Designing a nanobody against an ECF sigma factor

The target is an RNA polymerase sigma-70 factor of the ECF subfamily, from Sphingobacteriaceae.

Target sequence: MSIQSENIDVVSGLRQGKNHALTILFDRYFTSLCHFATRLVQDSEDAKDIVLVTFNKLWNSRENFHSEQNIKSFLYIAVKNACFDFLKVNGRRLAHHESFSTLDEINEGDFELRQVETELLRKIYEEAAKLPEKCRKVFELTYLEELNSSEIAQQLNISISNVTSQRARAIQLLKIALLDQDLLFFYFLLLTLNRKV

Starting nanobody: QVQLQESGGGLVQAGGSLRLSCAASGTISDSYVMGWYRQAPGKERELVAGILFGGITFYADSVKGRFTISRDNAKNTVYLQMNSLKPEDTAVYYCAVTSPGRLYSSRGADYWGQGTQVTVSS

Predicted structure:
């Protein structure tokens, strides 16, 4: 009896621990992720090892993914972060606090990363819209308007310590709302939205 | 602690085949990669093939389509089927166990076998 060719839900297969699903995702993304990583670390062998670590992380977190777009986002963000960590450990200085817009303007032809970053930010702001009003306003003023704690305290007529506690509450609630996502979403958010130059 | 024992090396004519085996003693974490490296005289050791968690396999460009890596988890053994051998494949072949972050840049593999000589005559 032959098995008919069919569309396989790779996301469901990954969550179930099916090796075939991991192989499909590896075949789809390994080469492009290695290309991306090589541009950052400038060594193809180190880049390949970084990407392998990222797939190991994907496998170990496999139950947390609910769409292939989530998997793709995780892979690109995790590779980017691992490359920066690699450069730091190996004595290469990181550029001053790079942003998503800086990466977009570099225009290294990485349309895929830009799309991933846009979708991640959209999802974060969808969940932020559900926050309680007080911490939602502090979150928005911090990350959309890029105000510092003193400016937010003045605008909202509250203490700086209250701004700090409301920001921490917003981050905690977003972490809970995004629990099925890798904590790298929060790290990436903090690097890109909390930066002031 | 892990000990690795290679076997299956030898002398073979160009175009021939060999099958290398690497038996591991001890417990290997599921997150570790098992692989084959080779070192020709006067050259640096290079990755030949690896097999990762979830059954993902990797090959050096020079051996793709000719070599096949496989694993028998019940026997804790990794195999390298080498077909269409060329004189350039002459080297000492080493089995290794290492983390994914050190597979391609392999200078820090956690465990190495003693090596087995493969010689391909023209």

Every structure and every change in binding described here is a prediction, not a measurement.

What do F53L in the nanobody's CDR2 loop and L103Y in CDR3 do together? Predicted affinity stays about level, and the starting design remains the parent. Phe53 rests against the target's Leu22, Phe55, Asn56 and Trp59, whereas the smaller leucine only grazes that area. Tyr103 keeps a backbone hydrogen bond to target Asp49 but loses the packing on target Leu52. The contacts do not explain why these losses cost so little.

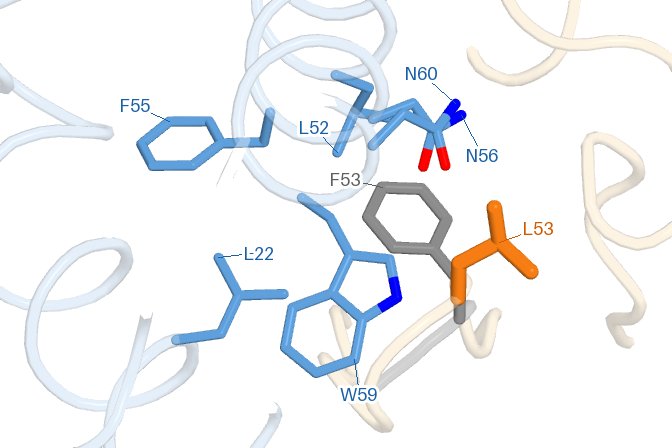
F53L beside target Leu22, Phe55, Asn56 and Trp59, with the old side chain gray, the new one orange and target residues blue. Only one of the repeated predictions is pictured each time, with dashes for its possible hydrogen bonds; the text follows the consensus of the predictions, so the two can differ.

What if F53L comes with G55V in CDR2 and G101A in CDR3? This mutant ranks higher and becomes the parent. Leu53 holds on to target Leu22 and Trp59, and Val55 reaches target Asn19 and Leu22, where glycine made no lasting contact. Ala101, like the glycine before it, only brushes the target, while the backbone of binder Ser31 gains a hydrogen bond to target Asn56. Valine's added nonpolar surface may help, though its effect is not isolated.

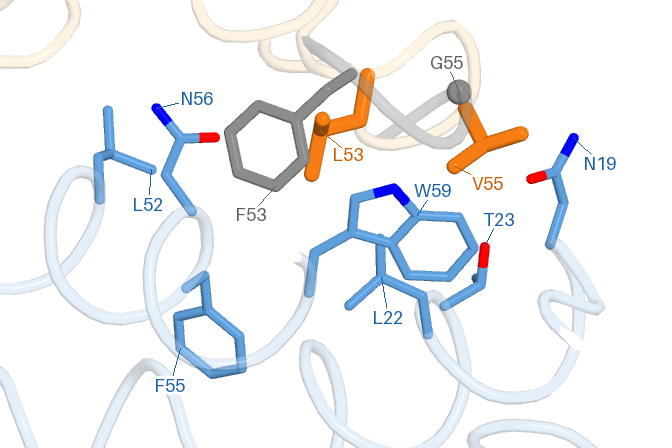
F53L and G55V with target Asn19, Leu22, Asn56 and Trp59.

How do L52T and I56N in CDR2 fare alongside Y104H in CDR3? Predicted affinity falls sharply. In the parent, Ile56 lies against target Leu22 and Phe26, Tyr104 spans target Glu45, Lys48 and Leu52, and the binder's own Leu52 makes only light contact. The mutant cannot be placed reliably, but more polar side chains probably suit these largely nonpolar contacts poorly.

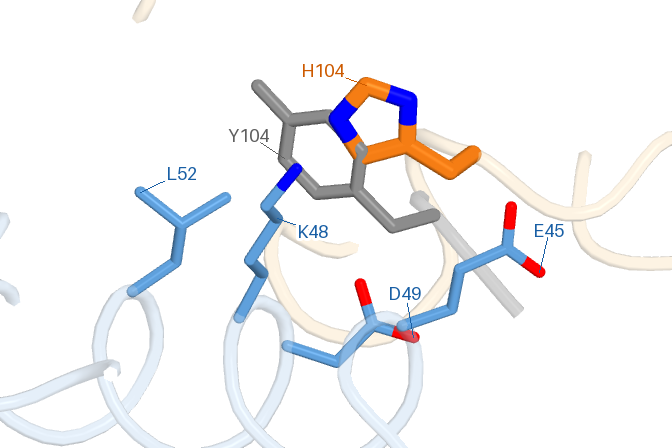
Y104H laid onto the parent's pose, near target Glu45, Lys48, Asp49 and Leu52.

What about S31Q in CDR1 with L52E in CDR2? The pair is expected to reduce affinity greatly. The parent's Ser31 bonds to target Asn56 through its backbone, and its Leu52 skims target Leu52 and Asn56. No dependable pose emerges for the mutant. One possible cost is burying glutamate's charge beside a target leucine.

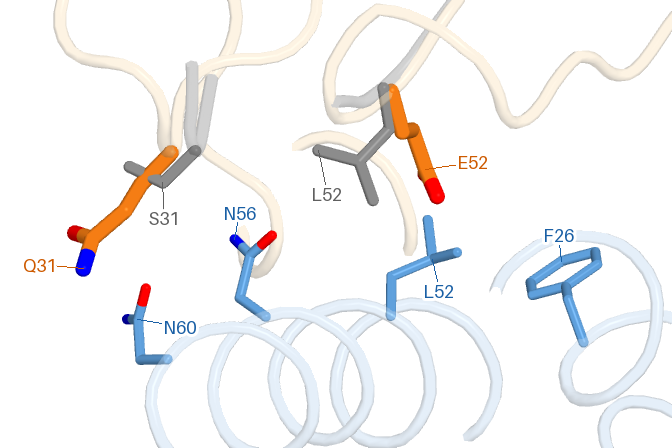
S31Q and L52E laid onto the parent's pose, near target Phe26, Leu52, Asn56 and Asn60.

What happens when L53F restores the original phenylalanine and L103G removes a CDR3 side chain? The mutant is predicted to bind far more weakly. Its placement is uncertain, but the parent uses Leu53 to contact target Leu22 and Trp59, and Leu103 to contact target Leu52 and Asp49. Glycine offers nothing to pack with and may loosen the backbone that bonds to that aspartate.

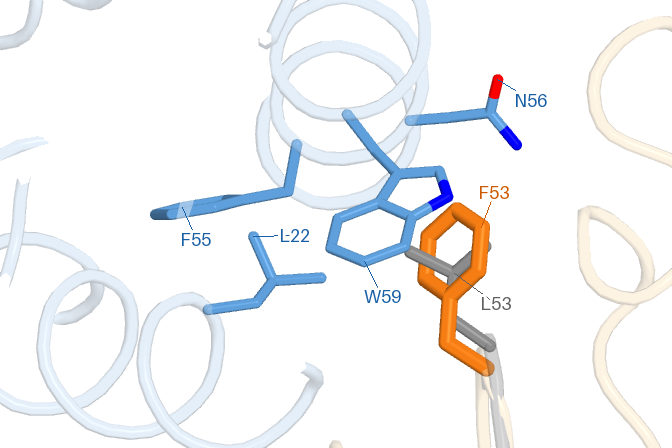
L53F with target Leu22, Phe55, Asn56 and Trp59.

How does the design respond to I56L in CDR2 and S99D in CDR3? Predicted affinity rises, and both mutations are carried forward. Leu56 meets target Leu22 and Phe26 just as isoleucine did, and neither serine nor aspartate at binder position 99 makes steady contact. Leucine's different branching may fit better, or aspartate may influence the loop's shape, but the contacts leave the gain unexplained.

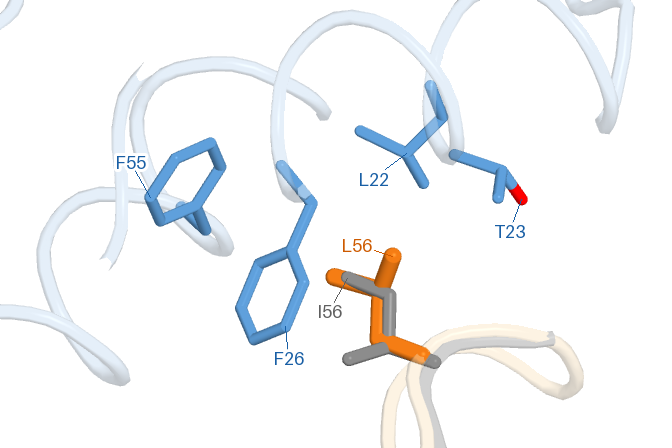
I56L with target Leu22, Thr23, Phe26 and Phe55.

What comes of Y32G in CDR1 and L53S in CDR2? This mutant ranks far lower than its parent. Ser53 trades leucine's packing on target Leu22 and Trp59 for a hydrogen bond to target Asn56. Although some packing appears elsewhere, binder Ser31 loses its hydrogen bond and Tyr104 loses contact with target Leu52. A polar bond seems a poor substitute for covering this hydrophobic patch, though removing Tyr32, which has no steady target contact, could also unsettle the loops.

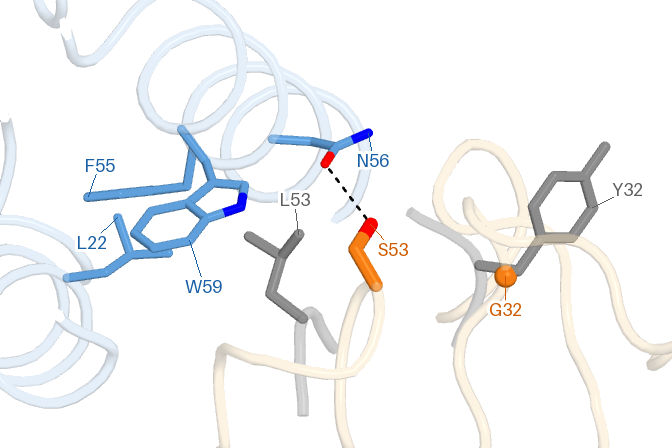
L53S and Y32G with target Leu22, Phe55, Asn56 and Trp59.

What if the CDR3 neighbors change together, as L103W and Y104I? The result is predicted to bind much worse. Both parent residues hydrogen-bond to target Asp49 through their backbones, and Tyr104 also lies across target Glu45, Lys48, Asp49 and Leu52. With no trustworthy mutant pose, the reason is a guess: isoleucine may not replace the broad ring, or tryptophan may crowd the loop.

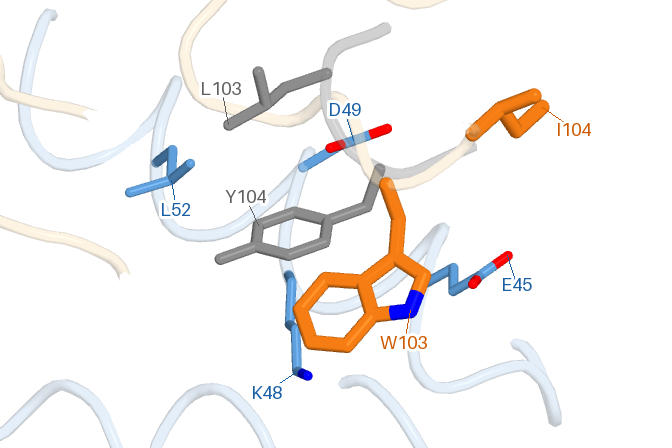
Y104I and L103W laid onto the parent's pose, near target Glu45, Lys48, Asp49 and Leu52.

Where does L53H in CDR2 lead when combined with Y104K and S105Y in CDR3? Predicted affinity falls steeply. The mutations replace the leucine on target Leu22 and Trp59, the tyrosine beside target Lys48, and a serine that bonds to target Asp49 through both side chain and backbone. The new contacts are uncertain, but lysine would bring like charges together, and tyrosine is probably too long to copy serine's bond.

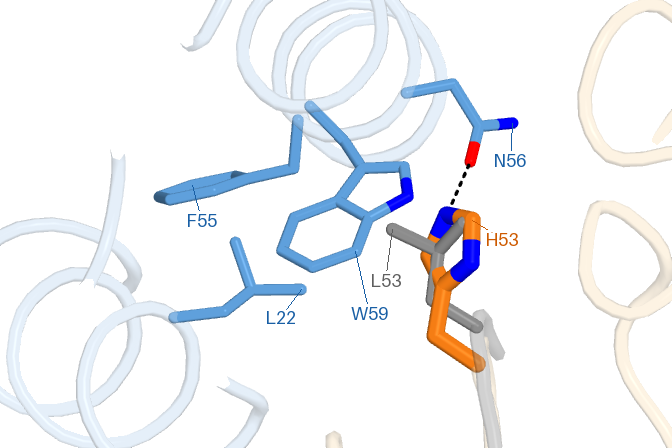
L53H with target Leu22, Phe55, Asn56 and Trp59.

What is the effect of enlarging two CDR2 side chains with L53F and V55I? The mutant ranks much lower. Phe53 touches target Asn56 and Trp59 but gives up leucine's contact with target Leu22. Ile55 adds target Leu22 and Trp59 to valine's contact with Asn19, while binder Leu52 parts from target Leu52. The extra bulk may spoil the fit, although the contacts hardly account for so large a drop.

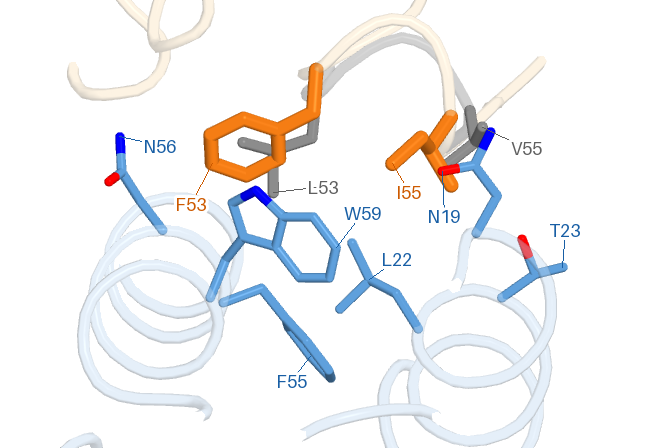
L53F and V55I with target Asn19, Leu22, Asn56 and Trp59.

How does L103Y in CDR3 do when paired with Y32L in CDR1? The mutant is predicted to bind more tightly and takes over as the parent. Tyr103 keeps the backbone bond to target Asp49 and leans on target Leu52, which Leu103 did not do in the outgoing parent. Binder Phe58 gains contact with target Phe26, and Ser105 with target Glu45, while position 32 still has no steady partner. The added packing plausibly helps, but L103Y also appeared in the earlier neutral mutant, so the gain may depend on its surroundings or on Y32L.

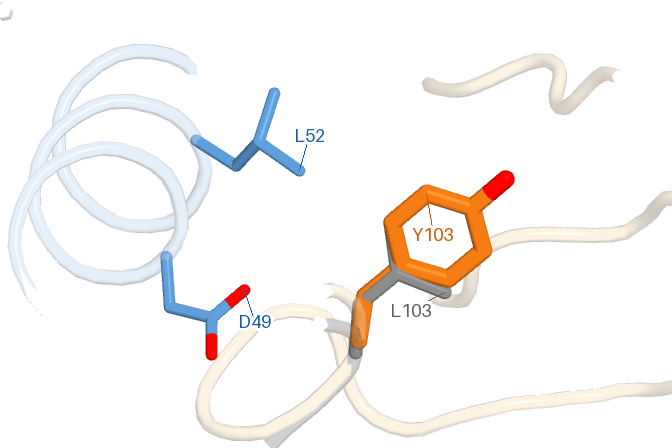
L103Y with target Asp49 and Leu52.

What follows from L53Y and L56R in CDR2 plus Y103D in CDR3? Together they are expected to reduce affinity severely. In the parent, Leu53 covers target Leu22, Asn56 and Trp59, Leu56 sits among target Leu22, Phe26 and Phe55, and Tyr103 meets target Leu52. The mutant has no convincing pose, perhaps because two new charges would have to shed water against hydrophobic surfaces.

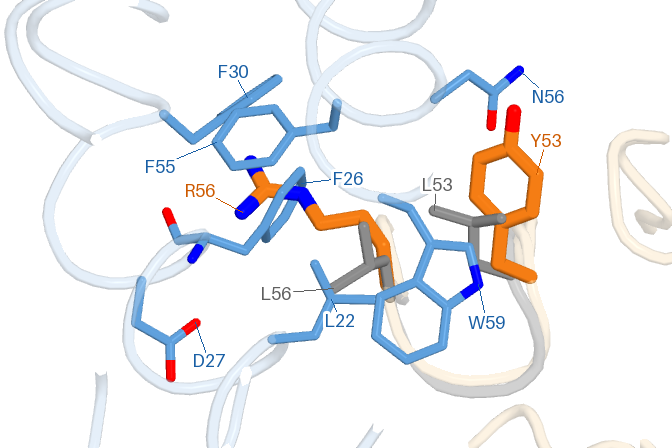
L56R and L53Y laid onto the parent's pose, near target Leu22, Phe26, Phe55 and Trp59.

What about A101Q and R107P, both in CDR3? This pair is predicted to bind far worse. The parent's Ala101 just skirts target Asp49 and Val53, and its Arg107 forms a salt bridge with target Glu45. The mutant's position is unresolved, but proline cannot form that bridge and restricts the backbone, while glutamine may lack room.

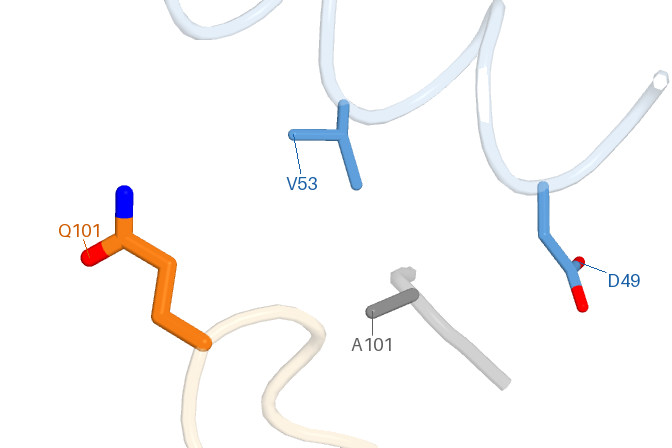
A101Q laid onto the parent's pose, near target Asp49 and Val53.

How do A101T and R107K behave with L56F in CDR2? Predicted affinity again falls a long way, and no reliable pose results. Lysine retains the charge that pairs with target Glu45, though not arginine's shape. Phenylalanine may be too large for leucine's place among target Leu22, Phe26 and Phe55, and threonine adds bulk near target Asp49 and Val53. Any of the three could be responsible.

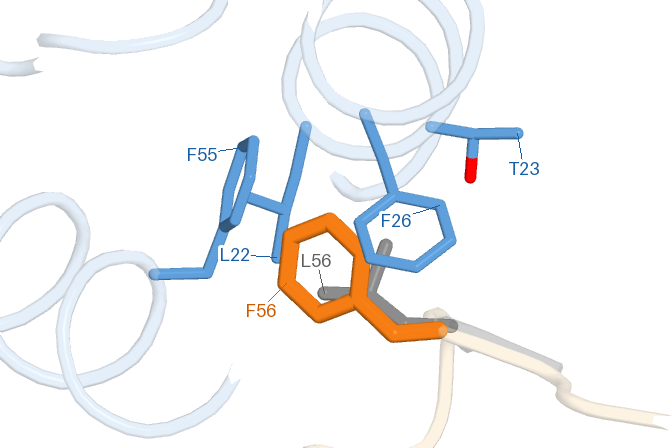
L56F laid onto the parent's pose, near target Leu22, Thr23, Phe26 and Phe55.

What does L53N in CDR2 do with P100D and R107V in CDR3? The mutant ranks far lower. Asn53 hydrogen-bonds to target Asn56 in place of leucine's packing, Asp100 loses proline's hold on target Leu52 and Val53, and Val107 gives up the salt bridge to target Glu45. The nanobody shifts, and its Ser31 loses the bond to target Asn56. Weakening both loops' contacts at once probably explains the movement.

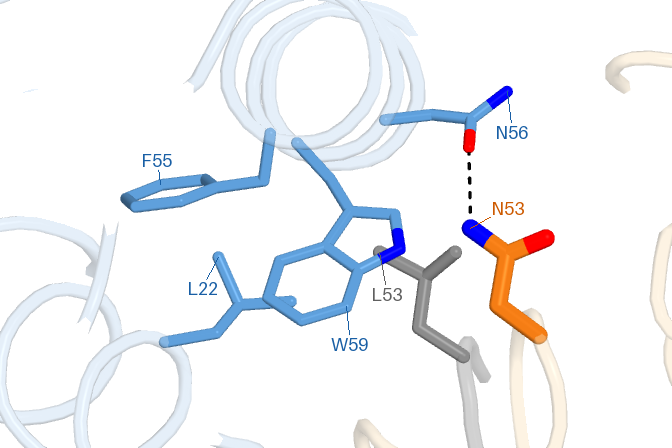
L53N with target Leu22, Phe55, Asn56 and Trp59.

The best design overall is the parent formed by adding Y32L and L103Y to F53L, G55V, G101A, I56L and S99D. It ranks far higher than the starting nanobody, and its interface is predicted with confidence.

Final nanobody: QVQLQESGGGLVQAGGSLRLSCAASGTISDSLVMGWYRQAPGKERELVAGILLGVLTFYADSVKGRFTISRDNAKNTVYLQMNSLKPEDTAVYYCAVTDPARYYSSRGADYWGQGTQVTVSS

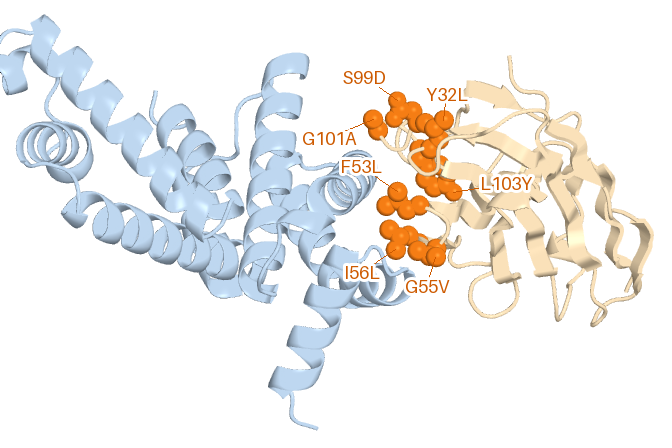
The final complex, with the target pale blue, the binder pale orange and side chains that differ from the start as orange spheres.

The predictions favor a binder that covers the hydrophobic face of the target's helices with moderately sized nonpolar side chains. In CDR2, Leu53, Val55 and Leu56 gather around target Leu22, and between them reach target Asn19, Phe26, Phe55 and Trp59. The binder's Leu52, Phe58, Pro100 and Tyr103 all settle against target Leu52.

At the acidic part of the site, the predictions favor backbone hydrogen bonds from binder positions 103 to 105 to target Asp49, with a broad tyrosine ring at 104 and a small hydroxyl side chain at 105. Binder Arg107 pairs with target Glu45, and across the interface the backbone of Ser31 bonds to target Asn56.

They disfavor polar or charged replacements at binder positions 52, 53, 56 and 100, further bulk at 53, 55, 56 and 101, and the loss of Tyr104 or Arg107. Since every mutant carries several mutations, these warnings apply most firmly to the combinations tried.